The target was nucleoid-associated protein E7401_02585, from the Terrabacteria group.

Target sequence: MAKGGFPKGMGNMGGMGGNMNQMLKQAKKMQEQMLKMQEEMEEKVYEASSGGGAVSVKISGKRELQEIIIKPEVVDPDDVEMLQDLIMAAVNEGMRKADASSADEMSKLTGGLNIPGLF

Starting nanobody, numbered sequentially along the chain: QVQLQESGGGLVQPGGSLRLSCAASGSISSIGTMGWYRQAPGKQRELVAAISRSGRTIYADSVKGRFTISRDNAKNTVYLQMNSLKPEDTAVYYCTALVRADYRLYWGQGTQVTVSS

The two are predicted to dock like this:
């Protein structure tokens, strides 16, 4: 009656090795999820405007300005102050939207684990 | 960090006039462009007018020639003179200020303007 359990001596490390392999698989899965999330977020485009649409922008998830549209009515070579205000406001709003989206997606990935130092 | 207080709203007949005022307080040294937005029931907020510290103005097409924005930098106060009012001008009017420390638009609580017979 050979109800053979795990062979003595050769298999006594199998449980310990299984835990280490499981931990390595979880670490690799987390890395893959982070890379996928980063790629998805880099492809996102965020739109913002200021002055009722007098200046509008598109900001990528890489924080690159991809488009700026300026209505002529805010362009005055003798007084650039309003144009500067509106450009800065639109671009910074686009940046804030990208940051908020990144933080939200990272929160979903880490879902209550609270991994200090990860970000 | 900037507080905006509107006044001057109310009920007026078509063709009438109103003057809105908005005073800024708090961290006012960083205020740039100021303006007015409005929101009618069931519609999105829309720009009405904006004015830079140097006095450059922009207006929505729907109010050009009827509304005049002005500002008193010493009082950090912006005004909206609304003439030839129409029922379509009925909305909550919000004072705004662009604060250059963060380039965010700050909003007042709004004042109701109602144009009705």
């Amino acid at each position: 009656m050979a109800k053979g359990g795990f062979p003595k001596g050769m298999g006594n490390m199998g449980g310990m090795g299984g835990n280490m392999n499981q931990m390595l698989k979880q670490a690799k899965k987390m890395q893959e999820q982070m890379l996928k999330m980063q790629e998805e977020m880099e492809e996102k485009v965020y739109e913002a405007s200021s002055g009722g649409g007098a200046v509008s922008v598109k900001i990528s998830g890489k924080r690159e300005l991809q488009e700026i549209i300026i209505k002529p009515e805010v362009v005055d070579p003798d007084d650039v102050e309003m144009l500067q205000d509106l450009i800065m406001a639109a671009v910074n709003e686009g940046m804030r939207k990208a940051d908020a989206s990144s933080a939200d997606e990272m929160s979903k990935l880490t879902g209550g684990l609270n991994i200090p130092g990860l970000f | 960090q900037v507080q905006l207080q509107e006044s001057g709203g109310g009920l007026v007949q078509p063709g009438g006039s109103l003057r809105l005022s908005c005073a800024a307080s708090g961290s006012i040294s960083s205020i740039g462009t100021m303006g007015w937005y409005r929101q009618a029931p069931g519609k999105q907020r829309e720009l009405v007018a904006a004015i830079s510290r140097s006095g450059r103005t922009i207006y929505a097409d729907s109010v050009k020639g009827r509304f005049t924005i002005s500002r008193d930098n010493a009082k950090n106060t912006v005004y909206l003179q609304m003439n030839s009012l129409k029922p379509e001008d009925t909305a909550v009017y919000y004072c705004t200020a662009l604060v250059r420390a963060d380039y965010r638009l700050y909003w007042g609580q709004g004042t109701q303007v109602t144009v009705s017979s």

Nothing was tested at the bench; all structures and effects on binding are a model's predictions.

The first step combined S52A, Y103F and R104S. The binder's S52, in CDR2, had rested on target M82; in CDR3, Y103 had lain against target D85 and M88, and R104 against the like-charged R96. The variant underperformed the starting design in silico. It had no reliable pose, so the loss could not be traced to any one swap.

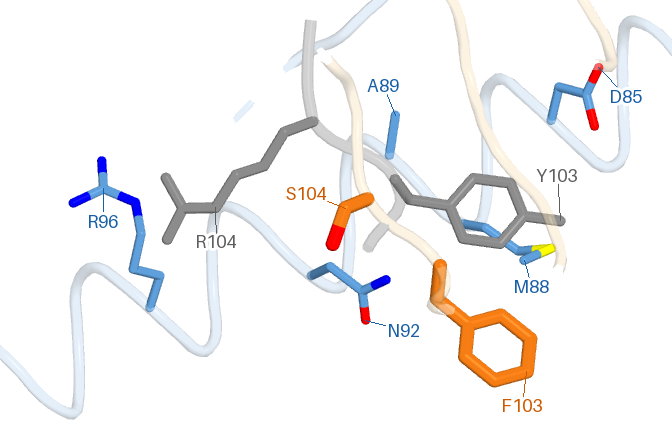
Y103F and R104S near target D85, M88 and R96, with old side chains gray, new ones orange and target residues blue. Each close-up shows one of several predicted models, with close polar atoms joined by dashes; the text goes by what most predictions agree on, which may be fewer bonds.

Y59N changed a CDR2 residue with no lasting target contact. The modelled interface held level, and the starting design remained the parent. The asparagine also stayed clear of the target, which probably explains the tolerance.

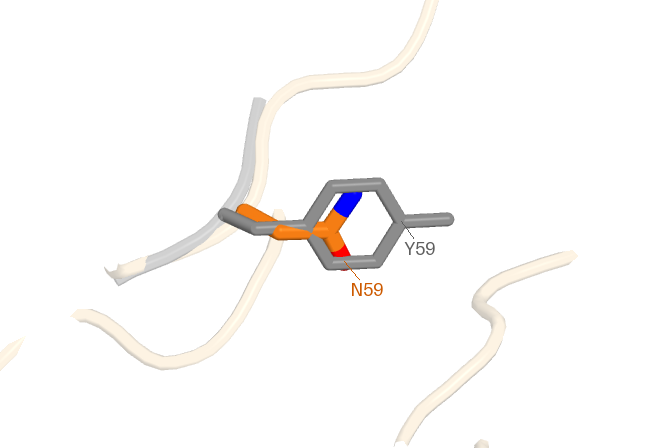
Y59N, with no target residue near enough to draw.

G32A added a methyl group in CDR1, where glycine had only grazed target D85. Predicted binding was essentially unchanged, and the swap was not kept. Alanine grazed D85 too, while neighboring T33 lost its hold on that residue. New contacts elsewhere, including a hydrogen bond from binder S52 to target D79, may have compensated.

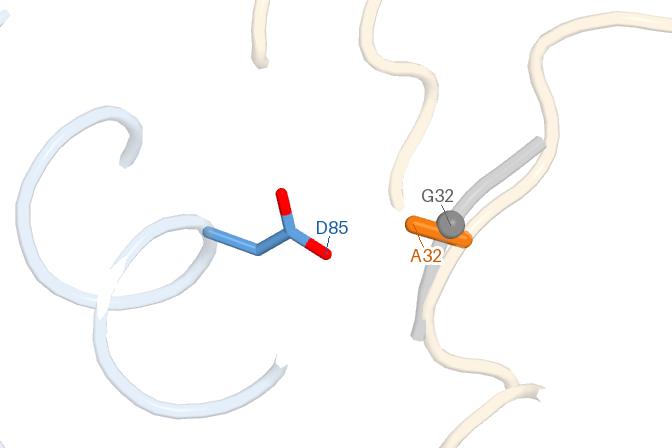
G32A beside target D85.

L98Y replaced a CDR3 leucine that had packed against target D85 and A89. This variant outperformed the parent in silico and took its place. Tyrosine kept those contacts and reached M88, while the binder's framework Y37 gained a hydrogen bond to the backbone of target G51, and S52 one to D79. The broader ring probably covered the helix surface more fully.

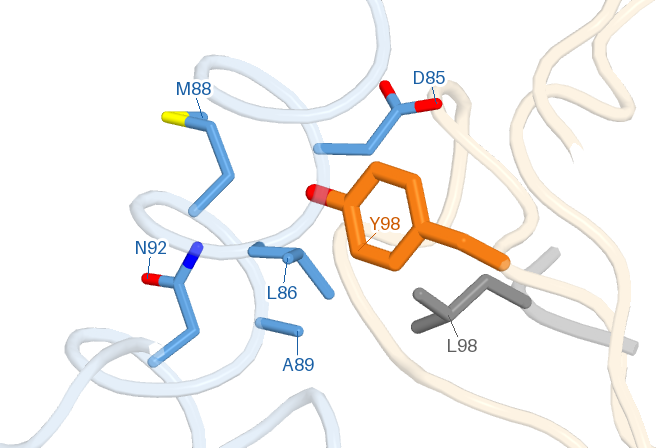
L98Y near target D85, M88 and A89.

The next step joined I51V, R56Y and Y98R. In CDR2, I51 had merely brushed target M82, whereas R56 had formed a salt bridge with D76, bonded to the E73 backbone and leaned on D79. Y98 had covered target D85, M88 and A89. The modelled interface deteriorated sharply, leaving no dependable pose. Placing a charge against M88 and A89 was one plausible cause, though the swaps were not separated.

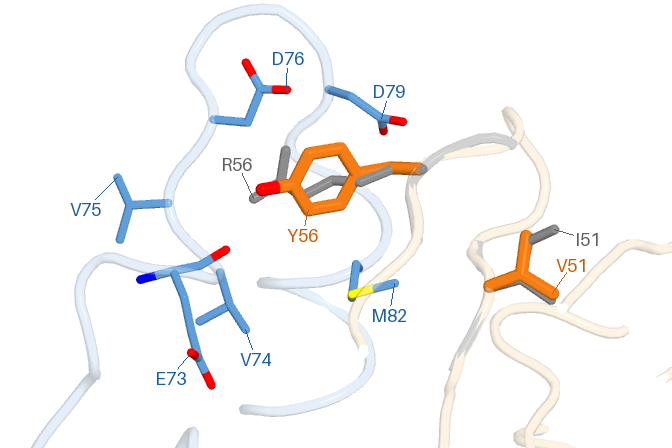
R56Y and I51V laid onto the parent's pose, near target E73, D76, D79 and M82.

S52G, S54R and Y98L came together. Both CDR2 serines had hydrogen-bonded to target D79, with S52 also touching M82 and S54 the E81 backbone; Y98 had sat on the helix around target M88. The variant matched the parent in silico and was set aside. Leucine lost M88 and glycine made little contact, but R54 packed on D79 and formed a backbone hydrogen bond with it, and binder I58 reached target G51 and E73. Gains in CDR2 may have offset the missing tyrosine.

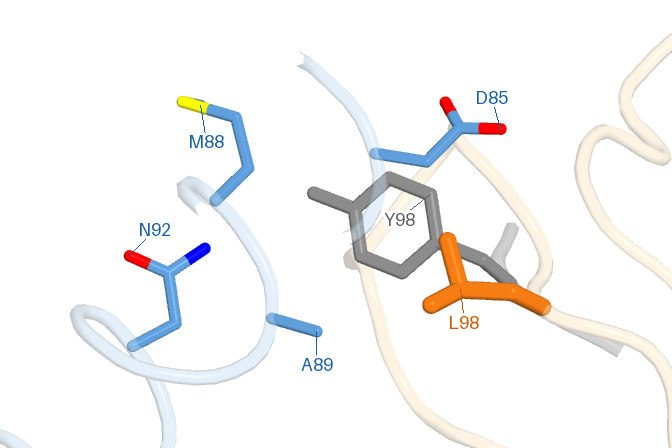
Y98L near target D85, M88 and A89.

Y103W enlarged a ring that had packed on target M88, at a position that shared a backbone hydrogen bond with R96. The swap was predicted to diminish binding and was dropped. Tryptophan still touched M88, but the backbone bond moved to N92, and binder Y37 lost its bond to target G51. In this parent, the larger ring seemed to shift the fit unfavorably.

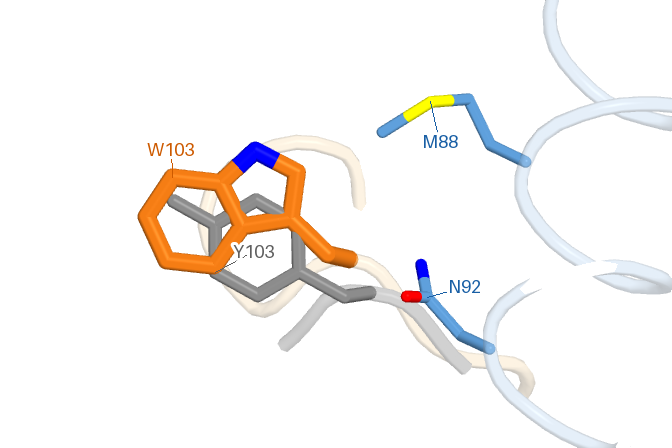
Y103W near target M88 and N92.

R104K altered the residue lying against target R96, charge close to like charge. The modelled interface neither improved nor deteriorated, so the parent stood. Lysine still packed on R96 without the close approach of charges, suggesting that this repulsion had cost little.

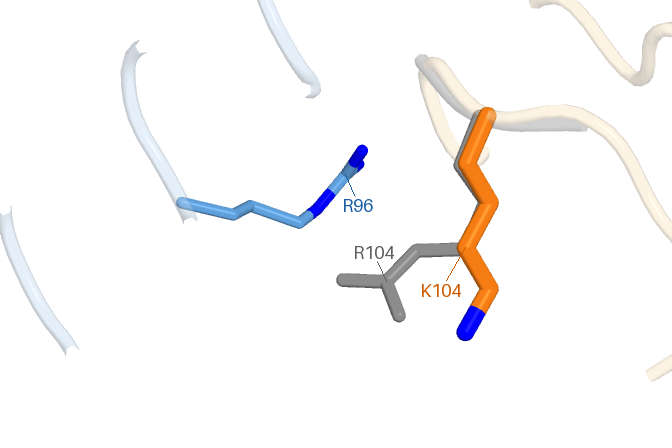
R104K beside target R96.

T33K replaced a CDR1 threonine that had packed on target M82 and D85 and hydrogen-bonded to D85 through both side chain and backbone. The swap was predicted to diminish binding greatly. No convincing pose emerged. Although lysine might seem a natural partner for D85, it was probably too long for this close-fitting site, with its charge ill suited to M82.

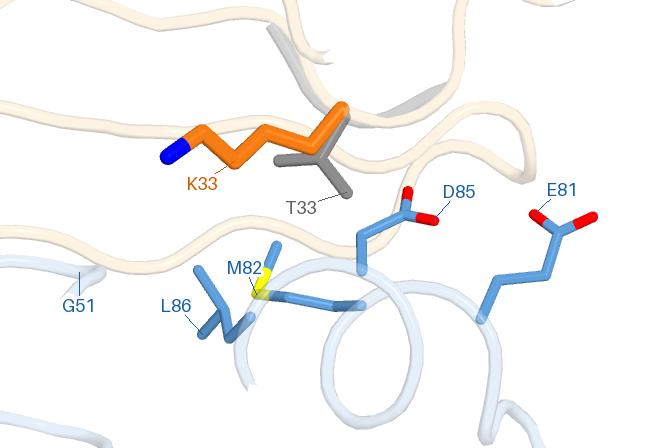
T33K laid onto the parent's pose, near target M82, D85 and L86.

Another step combined T33Y, I51Y and Y98K. The binder's T33 had gripped target M82 and D85, I51 had skimmed M82, and Y98 had spanned D85, M88 and A89. The variant underperformed badly in silico. Its pose was uncertain, so crowding at position 33 and loss of the ring at 98 remained only possible explanations.

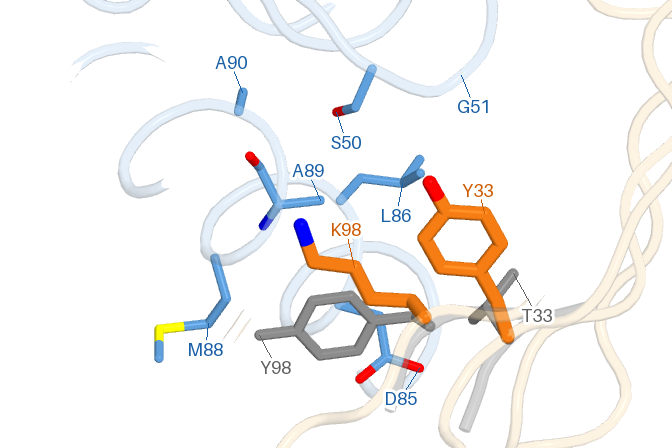
T33Y and Y98K laid onto the parent's pose, near target D85, L86, M88 and A89.

S52R, Y98W and R100L then changed the serine touching target D79 and M82, the tyrosine on target M88 and A89, and a CDR3 arginine salt-bridged to target D85. The modelled interface deteriorated severely, with no trustworthy pose. Leucine could not have kept the salt bridge, and arginine may have been too large at 52, but neither effect was isolated.

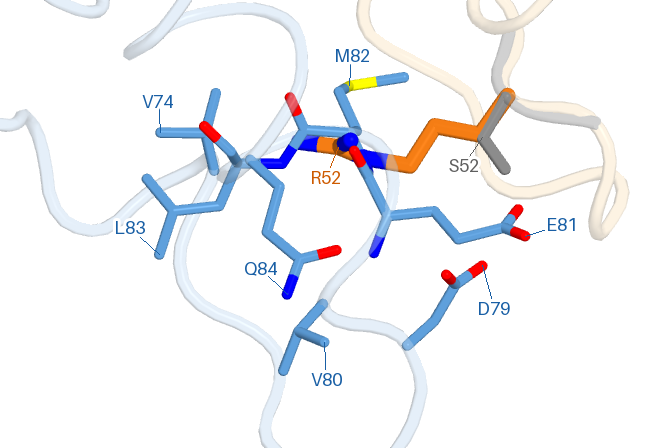
S52R laid onto the parent's pose, near target D79, E81 and M82.

A50M lengthened a CDR2 residue that had scarcely reached target M82. The swap was predicted to boost binding, and this design, carrying L98Y and A50M, became the parent. Methionine packed against target G51, M82 and L86. Its flexible, nonpolar chain probably filled a hydrophobic space that alanine had left open.

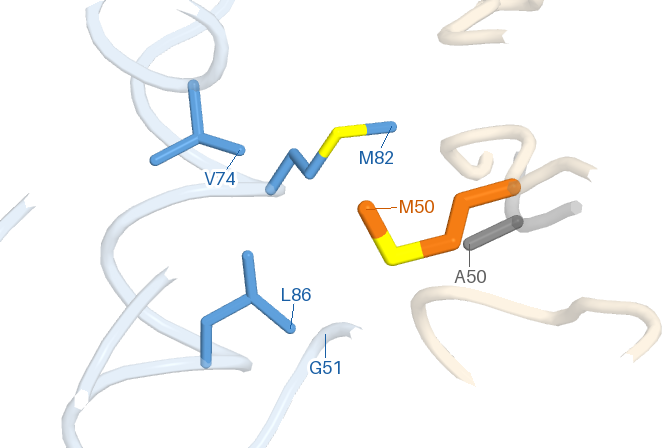
A50M among target G51, M82 and L86.

T33H put a ring in place of the threonine that held target M82 and D85. It underperformed the parent in silico. Histidine kept the backbone bond to D85 and touched L86, but gave up the side-chain bond and the packing on M82. Its flat, polar ring apparently fitted the site less well.

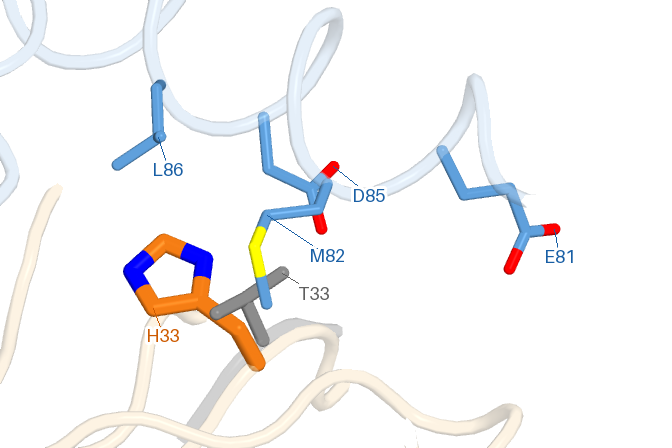
T33H near target M82, D85 and L86.

T33I replaced the same threonine, whose hydroxyl had bonded to target D85. Predicted binding stayed about the same, and the parent was retained. Isoleucine preserved the backbone bond and the packing on M82 and D85. A compact, branched shape thus seemed to matter more than the hydroxyl.

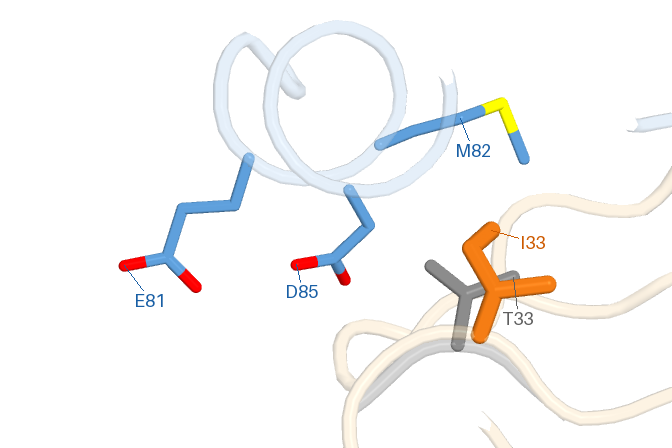
T33I near target M82 and D85.

T33I was next combined with R56S and Y103W. The binder's T33 had contacted target M82 and D85, R56 had paired with D76 and leaned on D79, and Y103 had touched M88 and R96. The modelled interface improved, and all three swaps were carried forward. I33 now reached target L86, S56 hydrogen-bonded to D79, and W103 spread across D85, M88 and N92 while keeping the backbone bond to R96. Alone, T33I had been neutral and Y103W unfavorable in an earlier parent, while R56S was never tried singly. The swaps may have allowed a closer fit together, but none could take the credit.

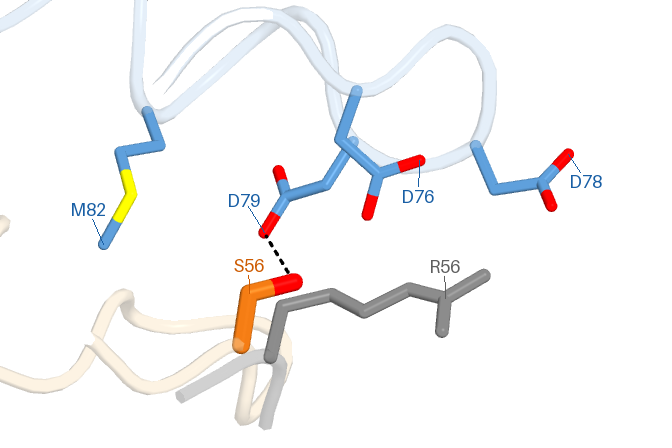
R56S near target D76 and D79.

S52G removed the side chain that had bonded to target D79 and packed on M82. The variant performed on a par with the parent in silico and was not adopted. Glycine barely met M82, and binder S54 also lost its bond to D79. The contacts did not explain why this cost so little.

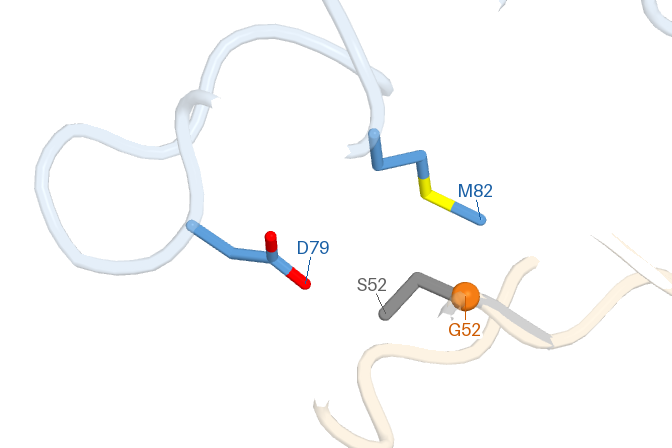
S52G near target D79 and M82.

I51Q made a polar residue of an isoleucine that had only skirted target M82. The modelled interface held steady, and the parent stayed. Glutamine was equally distant, suggesting that this side chain contributed little directly.

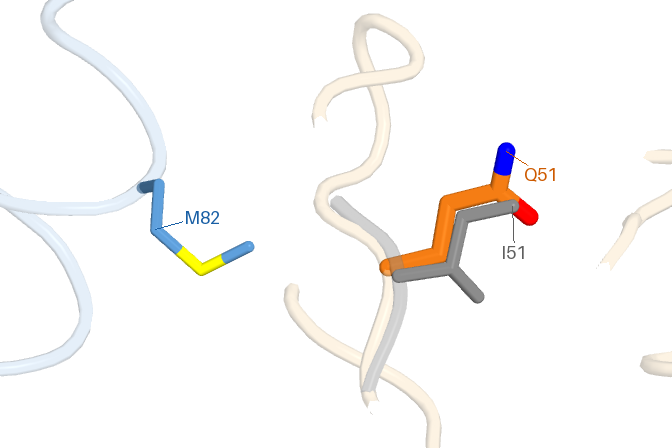
I51Q near target M82.

S52D, S54G and R100N were made together. The binder's S52 had contacted target D79 and M82, S54 had bonded to D79 and E81, and R100 had formed salt bridges with E81 and D85. The combination was predicted to diminish binding drastically, and no credible pose remained. Adding a negative charge beside this acidic patch while removing a positive one was a likely cause, though individual effects were unknown.

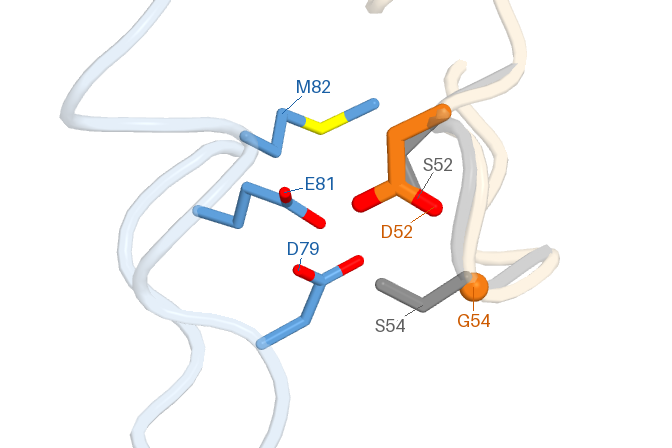
S52D and S54G laid onto the parent's pose, near target D79, E81 and M82.

The best design carried T33I, A50M, R56S, L98Y and Y103W. It far outperformed the starting nanobody in silico, and its interface was predicted with confidence.

Final sequence: QVQLQESGGGLVQPGGSLRLSCAASGSISSIGIMGWYRQAPGKQRELVAMISRSGSTIYADSVKGRFTISRDNAKNTVYLQMNSLKPEDTAVYYCTAYVRADWRLYWGQGTQVTVSS

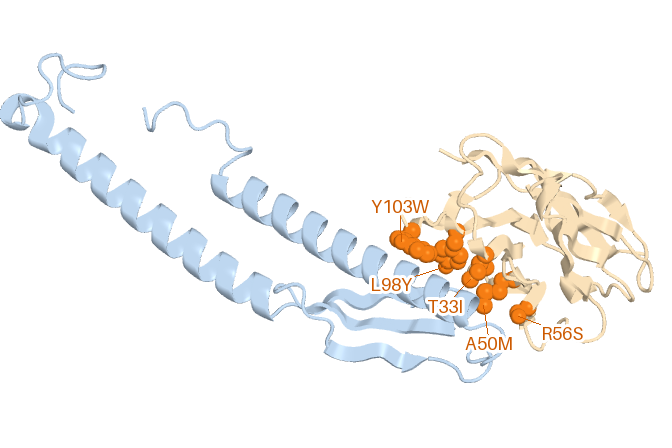
The final complex, with the target pale blue, the binder pale orange and the changed side chains as orange spheres.

For this target, the predictions favor nonpolar packing around M82, L86, M88 and A89, bordered by polar partners for its acidic residues. On the binder, that means a compact, branched residue at 33, methionine at 50, isoleucine at 58 and tyrosine at 98, with an aromatic ring at 103, where tryptophan suited only the combined design. Serines at 52, 54 and 56 supply hydrogen bonds around target D79 and E81, though glycine is tolerated at 52. Arginine at 100 pairs with target E81 and D85, and framework Y37 and L47 meet the target's loop at G52. Binder positions 32, 51, 59 and 104 each accepted a single swap with little effect.

The predictions disfavor lysine or histidine at binder position 33. Less certainly, because these swaps came only in combinations, they argue against a positive charge at 98, a bulky or acidic residue at 52, and removal of R100.